Q: What kind of surface does the binder have to cover?

A: Mostly the faces of several helices, where small and greasy residues lie among charged ones, with a strand edge rich in acids to one side and short loops at the other. It belongs to an AMP-dependent synthetase/ligase domain-containing protein from Aeromicrobium. Every structure and every binding outcome described here is computed, not measured.

Target sequence: MGRPQSVAFRALDRHVVAGRADEAALSTASGTLSYAQLLHESASLAGGLRDLGLRAGAPVHLDVPDRHLWVVSVLAIVRLGAEPDPDASFTITGDPVMIRAADEEYEFDLVLRAGRVDPAPSSVHDEGDYGERMERRFGDVLATLLHGGTLT

Starting binder sequence: MTKEELKKALEELDEESFIETIANSYINFFGSEEEFEEYFKKNKSDKPELFREPYREYFKGKGKKEYKKKRKKYEKVKKELLKRKRR

Here is the predicted structure of the unmutated complex.
Amino acid sequence: MGRPQSVAFRALDRHVVAGRADEAALSTASGTLSYAQLLHESASLAGGLRDLGLRAGAPVHLDVPDRHLWVVSVLAIVRLGAEPDPDASFTITGDPVMIRAADEEYEFDLVLRAGRVDPAPSSVHDEGDYGERMERRFGDVLATLLHGGTLT
Amino acid sequence: MTKEELKKALEELDEESFIETIANSYINFFGSEEEFEEYFKKNKSDKPELFREPYREYFKGKGKKEYKKKRKKYEKVKKELLKRKRR
């Protein structure tokens, strides 16, 4: 066991390495993503956000109406250890979803695809109360995934 | 690069990226190559896509070497995508 696992690892990676990679993690009107697929999208977006300067402890504002992209965004920022902040200049917002960083604006899918070059692993150093705070803040996403269920 | 060249490169990257993502999860979970190999031996028939030789070889560093060779190509893809930002 060793060190405490991060909330990101417990919500996604844990289920994949336990042999549940093909089980449904997110099911919407547009389709179903397995745990492995959701993990890949979340890690990829996290990698792209990192390329744009988002890092552990950094503020980010999320306002994503699309359910699928909301879930991926929550998981990506939690994977990086970023802090939700409605006043942040780094934003993931809108419909279509756009990512704003350093006075530049990017299409969501381009950032996610760019992050596939170096997808972010889960943090092992989720110390302090970060995991608990994110579970409270994003309980509608994280509670289901922590139990290995299927988000709708 | 052209849109066609970018699309092709992204398709190639997607498969490699998926393997790397899953391999990183195993590394984080097990912490050692020995523990991963034991788990792999016990479970490879249950989820063959996730326990096949590519993941095992990546964890042992072979996949990292092959990915490193392709890194320049993929970094170029990344730069191309991020140039397409909007105001």

Q: How does the starting binder sit on that surface?

A: Two of its helices do most of the work. On the first, L10 and L13 pack on the target's R113 and V117, D14 forms a salt bridge with R116, and F18, T21 and I22 lie over A36, L39, H40 and V16. On the last, K78 pairs with the target's D51, while L81 and L82 rest on A114 and its surroundings. The binder's tail reaches the target's strands at E104 to E107. This binder is the first template; a design replaces it only by scoring above it.

Q: The first design combines Y67I, Y74V and R86H. In the template, Y67 on the last helix hydrogen-bonds to the backbone of the target's V117, and Y74 only grazes V117. R86, in the tail, packs on M98 and E107 and has a salt bridge with E107, plus a backbone-to-backbone hydrogen bond with E105. What happens?

A: The design scores below the template, which stays. I67 has no lasting contact, V74 packs on V117 and D118, and H86 makes only slight contact with E105 and Y106. The binder also shifts on the target. Losing the arginine's charge beside an acidic strand may contribute, but the three swaps can't be separated.

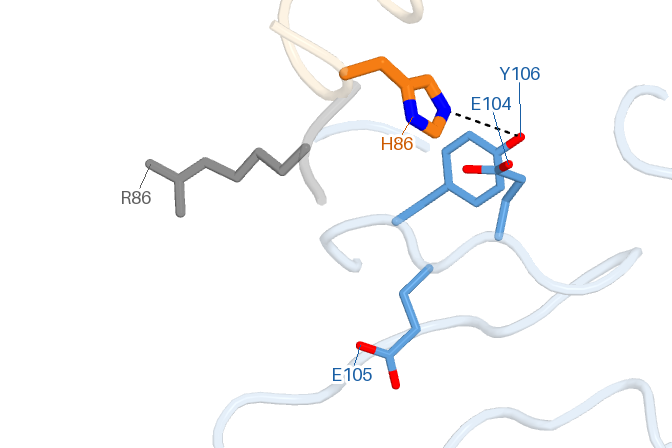
Close-up of R86H, with the old side chain in gray, the new one in orange and the target's E104, E105 and Y106 in blue; the old binder is laid onto the new pose. Each close-up shows one of several predicted models, with close polar atoms joined by dashes; the text follows the consensus of the predictions, so the two can differ.

Q: Next comes a single swap, E20L, on the first helix. E20 has no lasting contact with the target. What does leucine do there?

A: This one scores above the template and becomes the new template. L20 now packs on the target's P119, in a loop. A plausible reason is that a greasy side chain suits a proline better than a charged one does.

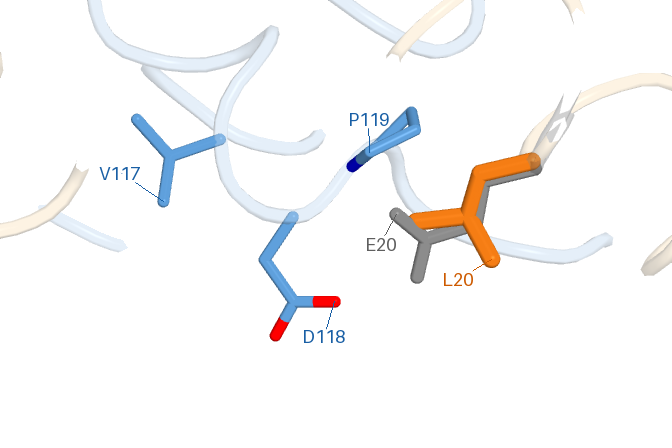
Close-up of E20L beside the target's V117, D118 and P119.

Q: Three swaps on the first helix follow: L13F, L20K and N28E. L13 packs on the target's R116 and V117, and L20 on P119. N28 packs on F9 and hydrogen-bonds to S122, both its side chain and its backbone. Does the trio help?

A: It does: the design scores above the template and takes its place, so F13, K20 and E28 are carried forward. F13 packs on V117, K20 touches nothing lastingly, and E28 keeps F9 but loses the hydrogen bonds to S122. Elsewhere, the binder's K3 and K7 gain salt bridges with the target's E107, and K3 packs on L110. Those opposite-charge pairs may account for part of the gain, though no single swap can be credited.

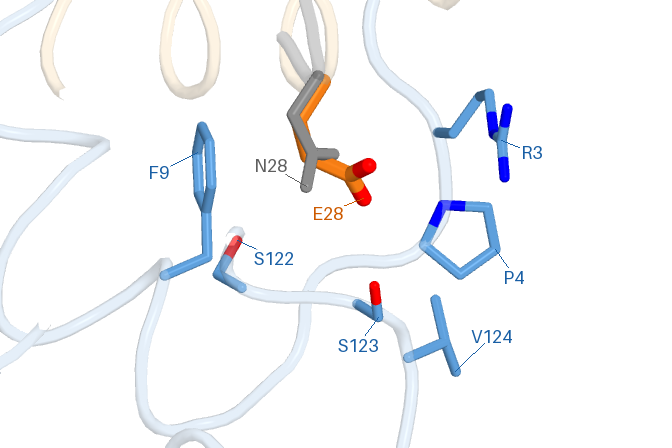
Close-up of N28E with the target's R3, P4, F9, S122, S123 and V124.

Q: Now F18E, A23Y and G63D are tried together. F18, on the first helix, packs on the target's A36 and H40, and its backbone hydrogen-bonds to H40. A23, on the same helix, and G63, on the last one, have no lasting target contact. Where does this design land?

A: About level with the template, which is kept. E18 still packs on H40 and keeps the backbone hydrogen bond, but gives up A36. Y23 and D63 remain without lasting contacts. The hydrogen bond may survive because it comes from the binder's backbone, not from the side chain that was swapped.

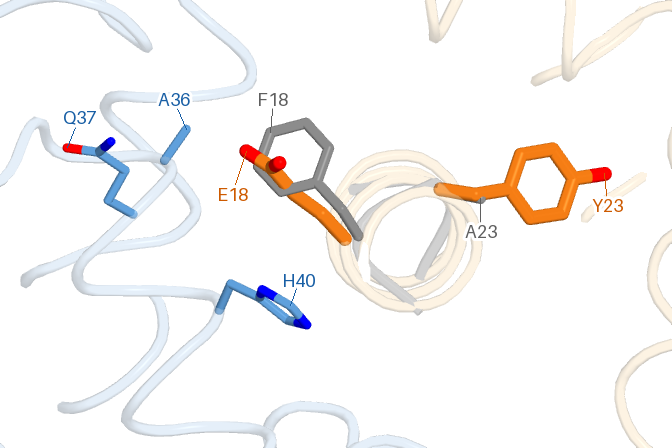
Close-up of F18E and A23Y near the target's A36, Q37 and H40.

Q: Consider E15K, T21A and S25A, all on the first helix. E15 has no lasting contact. T21 packs on the target's L39 and H40; S25 packs on D13 and hydrogen-bonds to it. What does trimming two of these side chains cost?

A: Very little, by prediction: the design and the template score about the same, and the template stays. K15 still touches nothing lastingly. A21 packs on H40 and P119, while A25 packs on D13 without the hydrogen bond. New contacts nearby, I22 on A36 and an N24 hydrogen bond to the backbone of P119, may offset that loss.

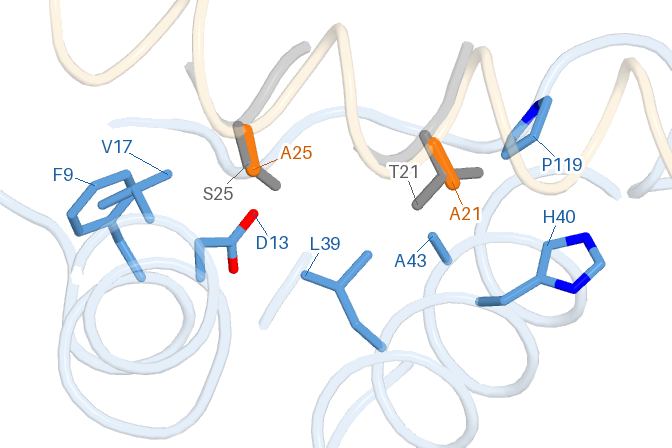
Close-up of T21A and S25A with the target's F9, D13, V17, L39, H40, A43 and P119.

Q: L82E is a single swap on the last helix, where L82 packs on the target's A114. How does an acid fare in its place?

A: The score falls far below the template's, so the leucine is retained. E82 now sits near the target's D51, which has the same charge, and K78 no longer packs on A114. Replacing a greasy contact with repulsion between two acids is a likely reason, even though F13 gains R116 and Y67 gains a hydrogen bond to the backbone of V117.

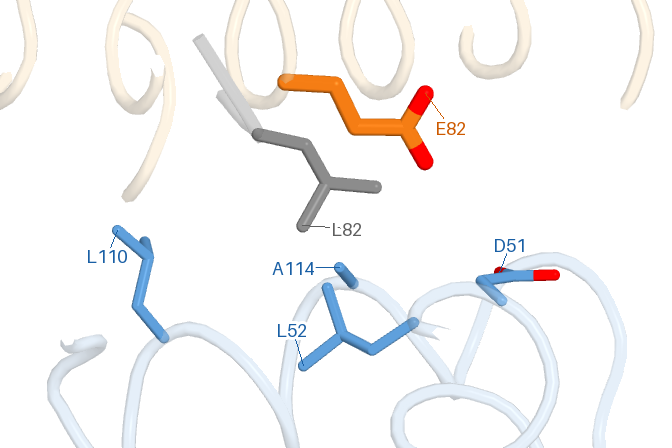
Close-up of L82E with the target's D51, L52, L110 and A114.

Q: F13Q changes one residue in the middle of the first helix. F13 packs on the target's V117. Can a polar side chain stand in?

A: Not in the model: this design scores far below the template, which remains in use. Q13 has only slight contact with R113 and R116, and the binder shifts. K3 and K7 lose their salt bridges with E107. Glutamine is probably too polar to replace phenylalanine's greasy contact with a valine.

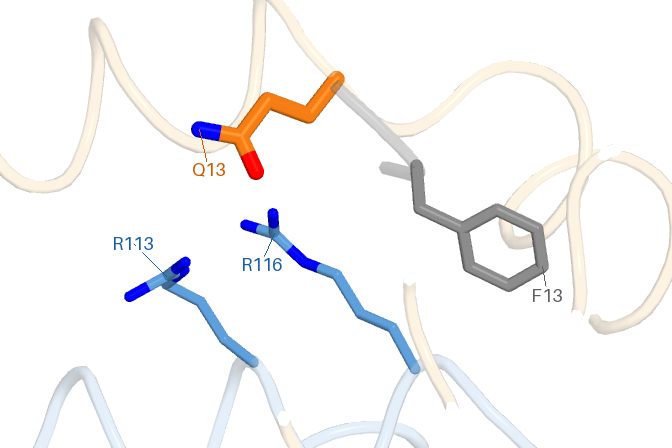
Close-up of F13Q near the target's R113 and R116, with the old binder laid onto the new pose.

Q: N24M, E28Q and L81I arrive together. On the first helix, N24 packs on the target's P121 and E28 on F9. On the last, L81 packs on L110 and A114. Do these fairly gentle swaps hold up?

A: Far below the template is where this design scores, and the template does not change. Yet M24 packs on both P119 and P121, Q28 keeps F9 and hydrogen-bonds to S122, and I81 still packs on L110 and A114. These contacts don't explain the drop, and nothing shows which swap is responsible.

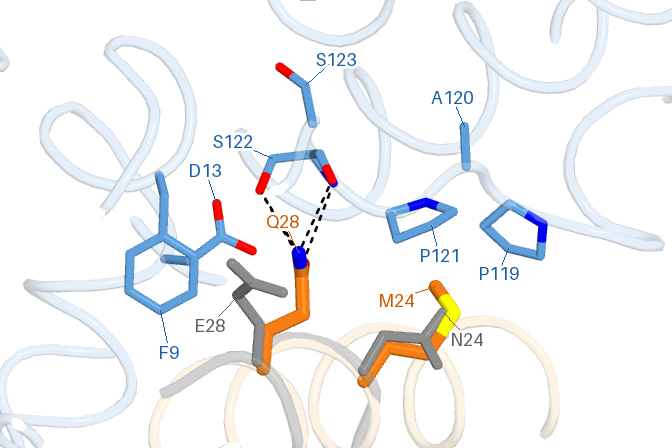
Close-up of E28Q and N24M with the target's F9, D13, P119, A120, P121, S122 and S123.

Q: Y74K, E75A and K85E alter the last helix and the tail. Y74 barely meets the target's V117. E75 packs on V117 but lies near D118, an acid like itself. K85 packs on E104 and Y106. What is the result?

A: A score far below the template's, so all three swaps are dropped. The model gives no reliable placement for this binder, so its new contacts can't be read. K85E does put an acid where the template faces acidic residues, which may hurt, but its share in the result is unknown.

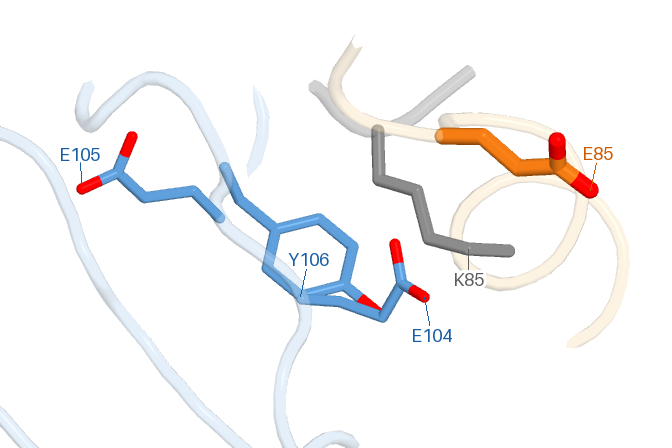
Close-up of K85E with the target's E104, E105 and Y106.

Q: K78R keeps the charge and changes the shape. K78, on the last helix, forms a salt bridge with the target's D51 and packs on D51, A114 and V117. Is arginine an equal substitute?

A: No, it scores far below the template, and K78 stays. R78 keeps the salt bridge and packs on A114 and V117, but the whole binder shifts. K3 and K7 lose E107, while M1 and L6 move onto D109. The larger arginine may not fit the same space, so matching charge alone appears insufficient here.

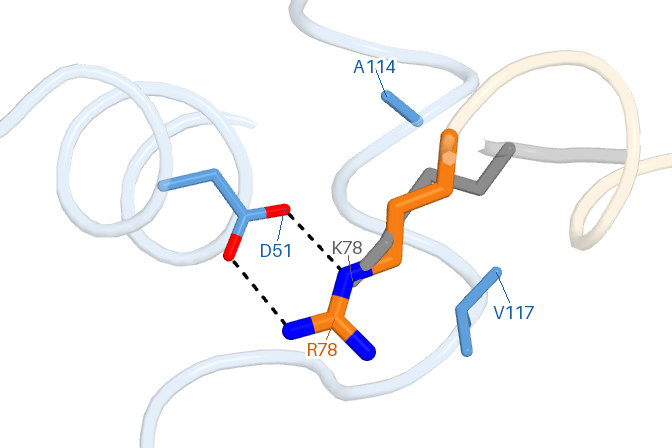
Close-up of K78R with the target's D51, A114 and V117.

Q: K3M, L81V and L82V touch both helices. K3 has a salt bridge with the target's E107 and packs on L110. L81 packs on L110 and A114, and L82 on A114. What follows?

A: The template stands, since this design scores far below it. M3 and V82 have no lasting contacts, and V81 keeps only L110. K7 also loses its salt bridges with E107 and D109. Valine is shorter than leucine and methionine has no charge, so lost reach and lost pairing may both matter; the swaps can't be ranked.

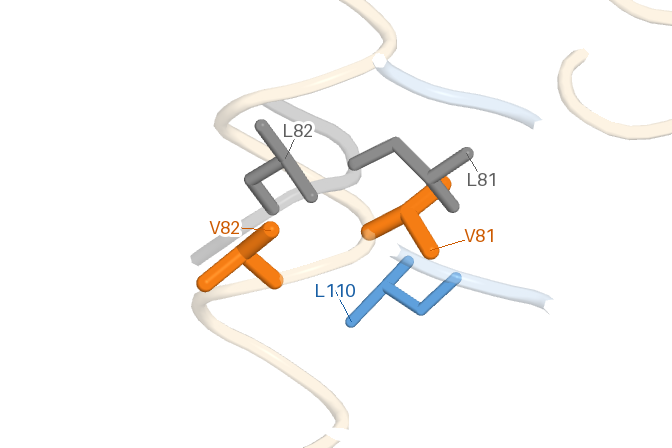
Close-up of L82V and L81V near the target's L110, with the old binder laid onto the new pose.

Q: E11Q removes a charge from the first helix while nearly preserving size. E11 forms a salt bridge with the target's R113. How much does the charge matter?

A: A great deal, by prediction: the design scores far below the template, and E11 is kept. Q11 only brushes L33, E41, H68 and R116, and the binder shifts. K3 pairs with D95 instead of E107. Neutral glutamine can't form the salt bridge with R113, which is a likely part of the reason.

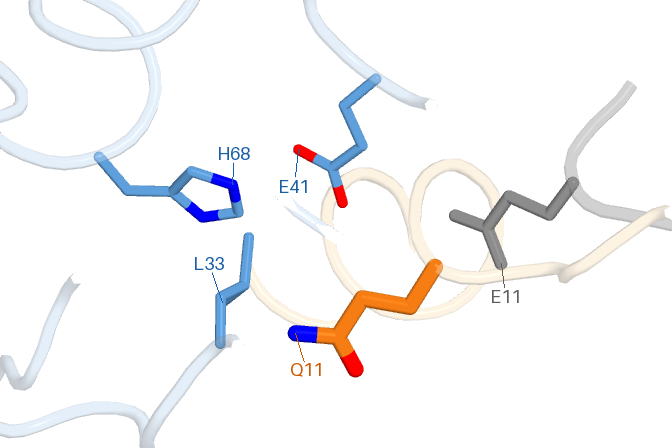
Close-up of E11Q near the target's L33, E41 and H68, with the old binder laid onto the new pose.

Q: F18P returns to a position on the first helix seen before. F18 packs on the target's A36 and H40, with a backbone hydrogen bond to H40. What does proline do?

A: It leaves the design scoring far below the template, which is unchanged. The binder adopts a different placement, with P18 packing on P119. Proline tends to disrupt helices and has no backbone hydrogen to give, so damage to the helix is a reasonable inference.

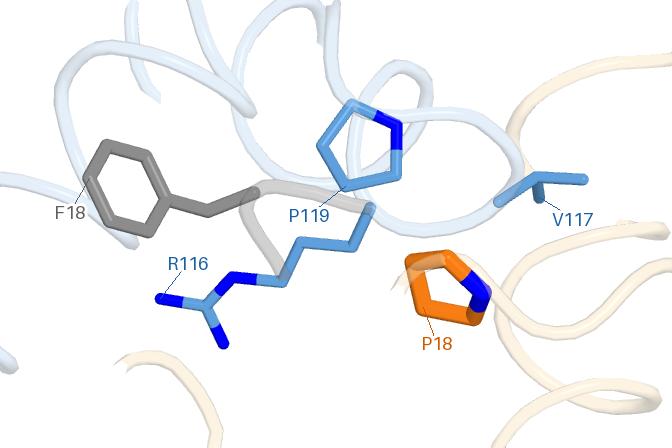
Close-up of F18P with the target's R116, V117 and P119, the old binder laid onto the new pose.

Q: K7E, F13L and F18M are combined on the first helix. K7 has salt bridges with the target's E107 and D109 and packs on L110 and R113. F13 packs on V117, and F18 on A36 and H40. Which way does the score go?

A: Down: it is below the template's, so none of the three is adopted. E7 has no lasting contact, and both K3 and E11 lose their salt bridges. L13 still packs on V117, and M18 keeps all of F18's contacts. The reversed charge at position 7, close to target acids, is the likeliest problem, but the trio doesn't isolate it.

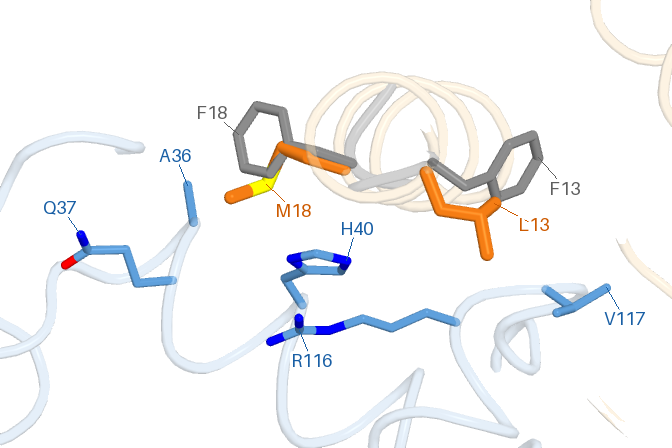
Close-up of F18M and F13L with the target's A36, Q37, H40, R116 and V117.

Q: K3F is a lone swap near the start of the first helix. K3 pairs with the target's E107 and packs on L110. Will an aromatic ring do as well?

A: This design, too, scores below the template, and K3 is retained. F3 makes only slight contact with L110, and K7 loses its salt bridges with E107 and D109. Phenylalanine carries no charge to pair with E107, which probably counts against it.

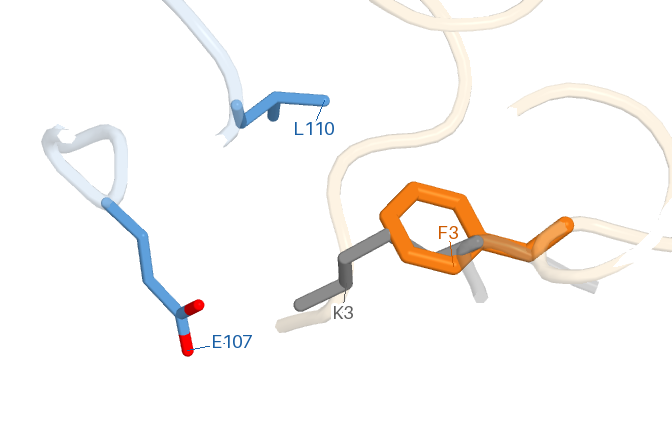
Close-up of K3F with the target's E107 and L110.

Q: Finally, F13Y, Y26K and K78F are tried together. F13 packs on the target's V117 and Y26 on V17, both from the first helix. K78, on the last, packs on D51, A114 and V117 and has a salt bridge with D51. What comes of it?

A: The score lands far below the template's, and the template stands. Y13 packs on R116 and V117 and hydrogen-bonds to the backbone of V117. K26 hardly meets V17, and F78 keeps A114 and V117 but loses D51. K3 and K7 also part from E107. An uncharged ring can't replace lysine's salt bridge, a likely cost within a mixed result.

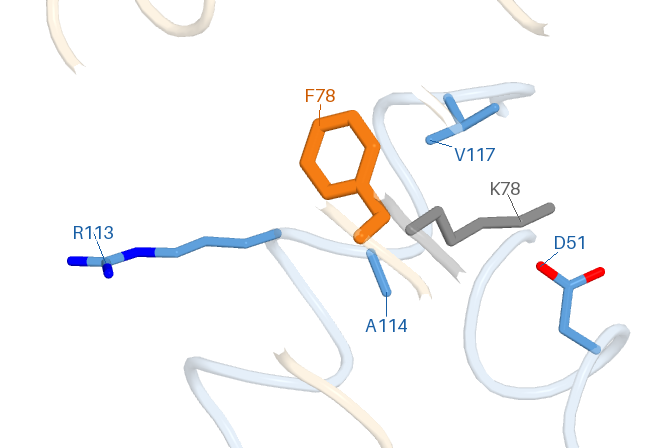
Close-up of K78F with the target's D51, R113, A114 and V117.

Q: Which design is best overall?

A: The one carrying F13, K20 and E28, which scores above the starting binder and is modelled with confidence.

Best design sequence: MTKEELKKALEEFDEESFIKTIANSYIEFFGSEEEFEEYFKKNKSDKPELFREPYREYFKGKGKKEYKKKRKKYEKVKKELLKRKRR

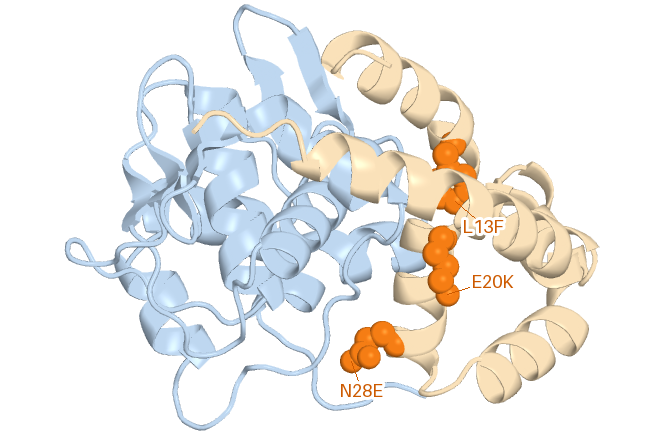
The whole complex, target in pale blue and binder in pale orange, with the side chains that differ from the start as orange spheres.

Q: What does this target want from a binder?

A: The predictions favor a greasy center framed by well-matched charges. At position 13, phenylalanine over the target's V117 is the best choice seen; glutamine alone fares far worse, while leucine and tyrosine were tested only in groups that lost. At 82, leucine suits A114, and an acid near D51 is to be avoided. Leucine at 81 is also the safer choice, though its valine and isoleucine swaps never came alone.

Charge matters around that center. Lysine at 3 faces E107, glutamate at 11 faces R113, and lysine at 78 faces D51; single swaps at each score lower, and even arginine fails at 78. Lysine at 7 looks useful beside E107 and D109, but its reversal came with other swaps.

Position 18 should stay helical: proline is strongly disfavored, whereas glutamate is tolerated in a group that holds level. The same kind of evidence suggests some freedom at 15, 21, 23, 25 and 63. Position 20 accepts leucine or lysine. The parts played by 24, 26, 28, 67, 74, 75, 85 and 86 remain unresolved, because their swaps were always combined with others.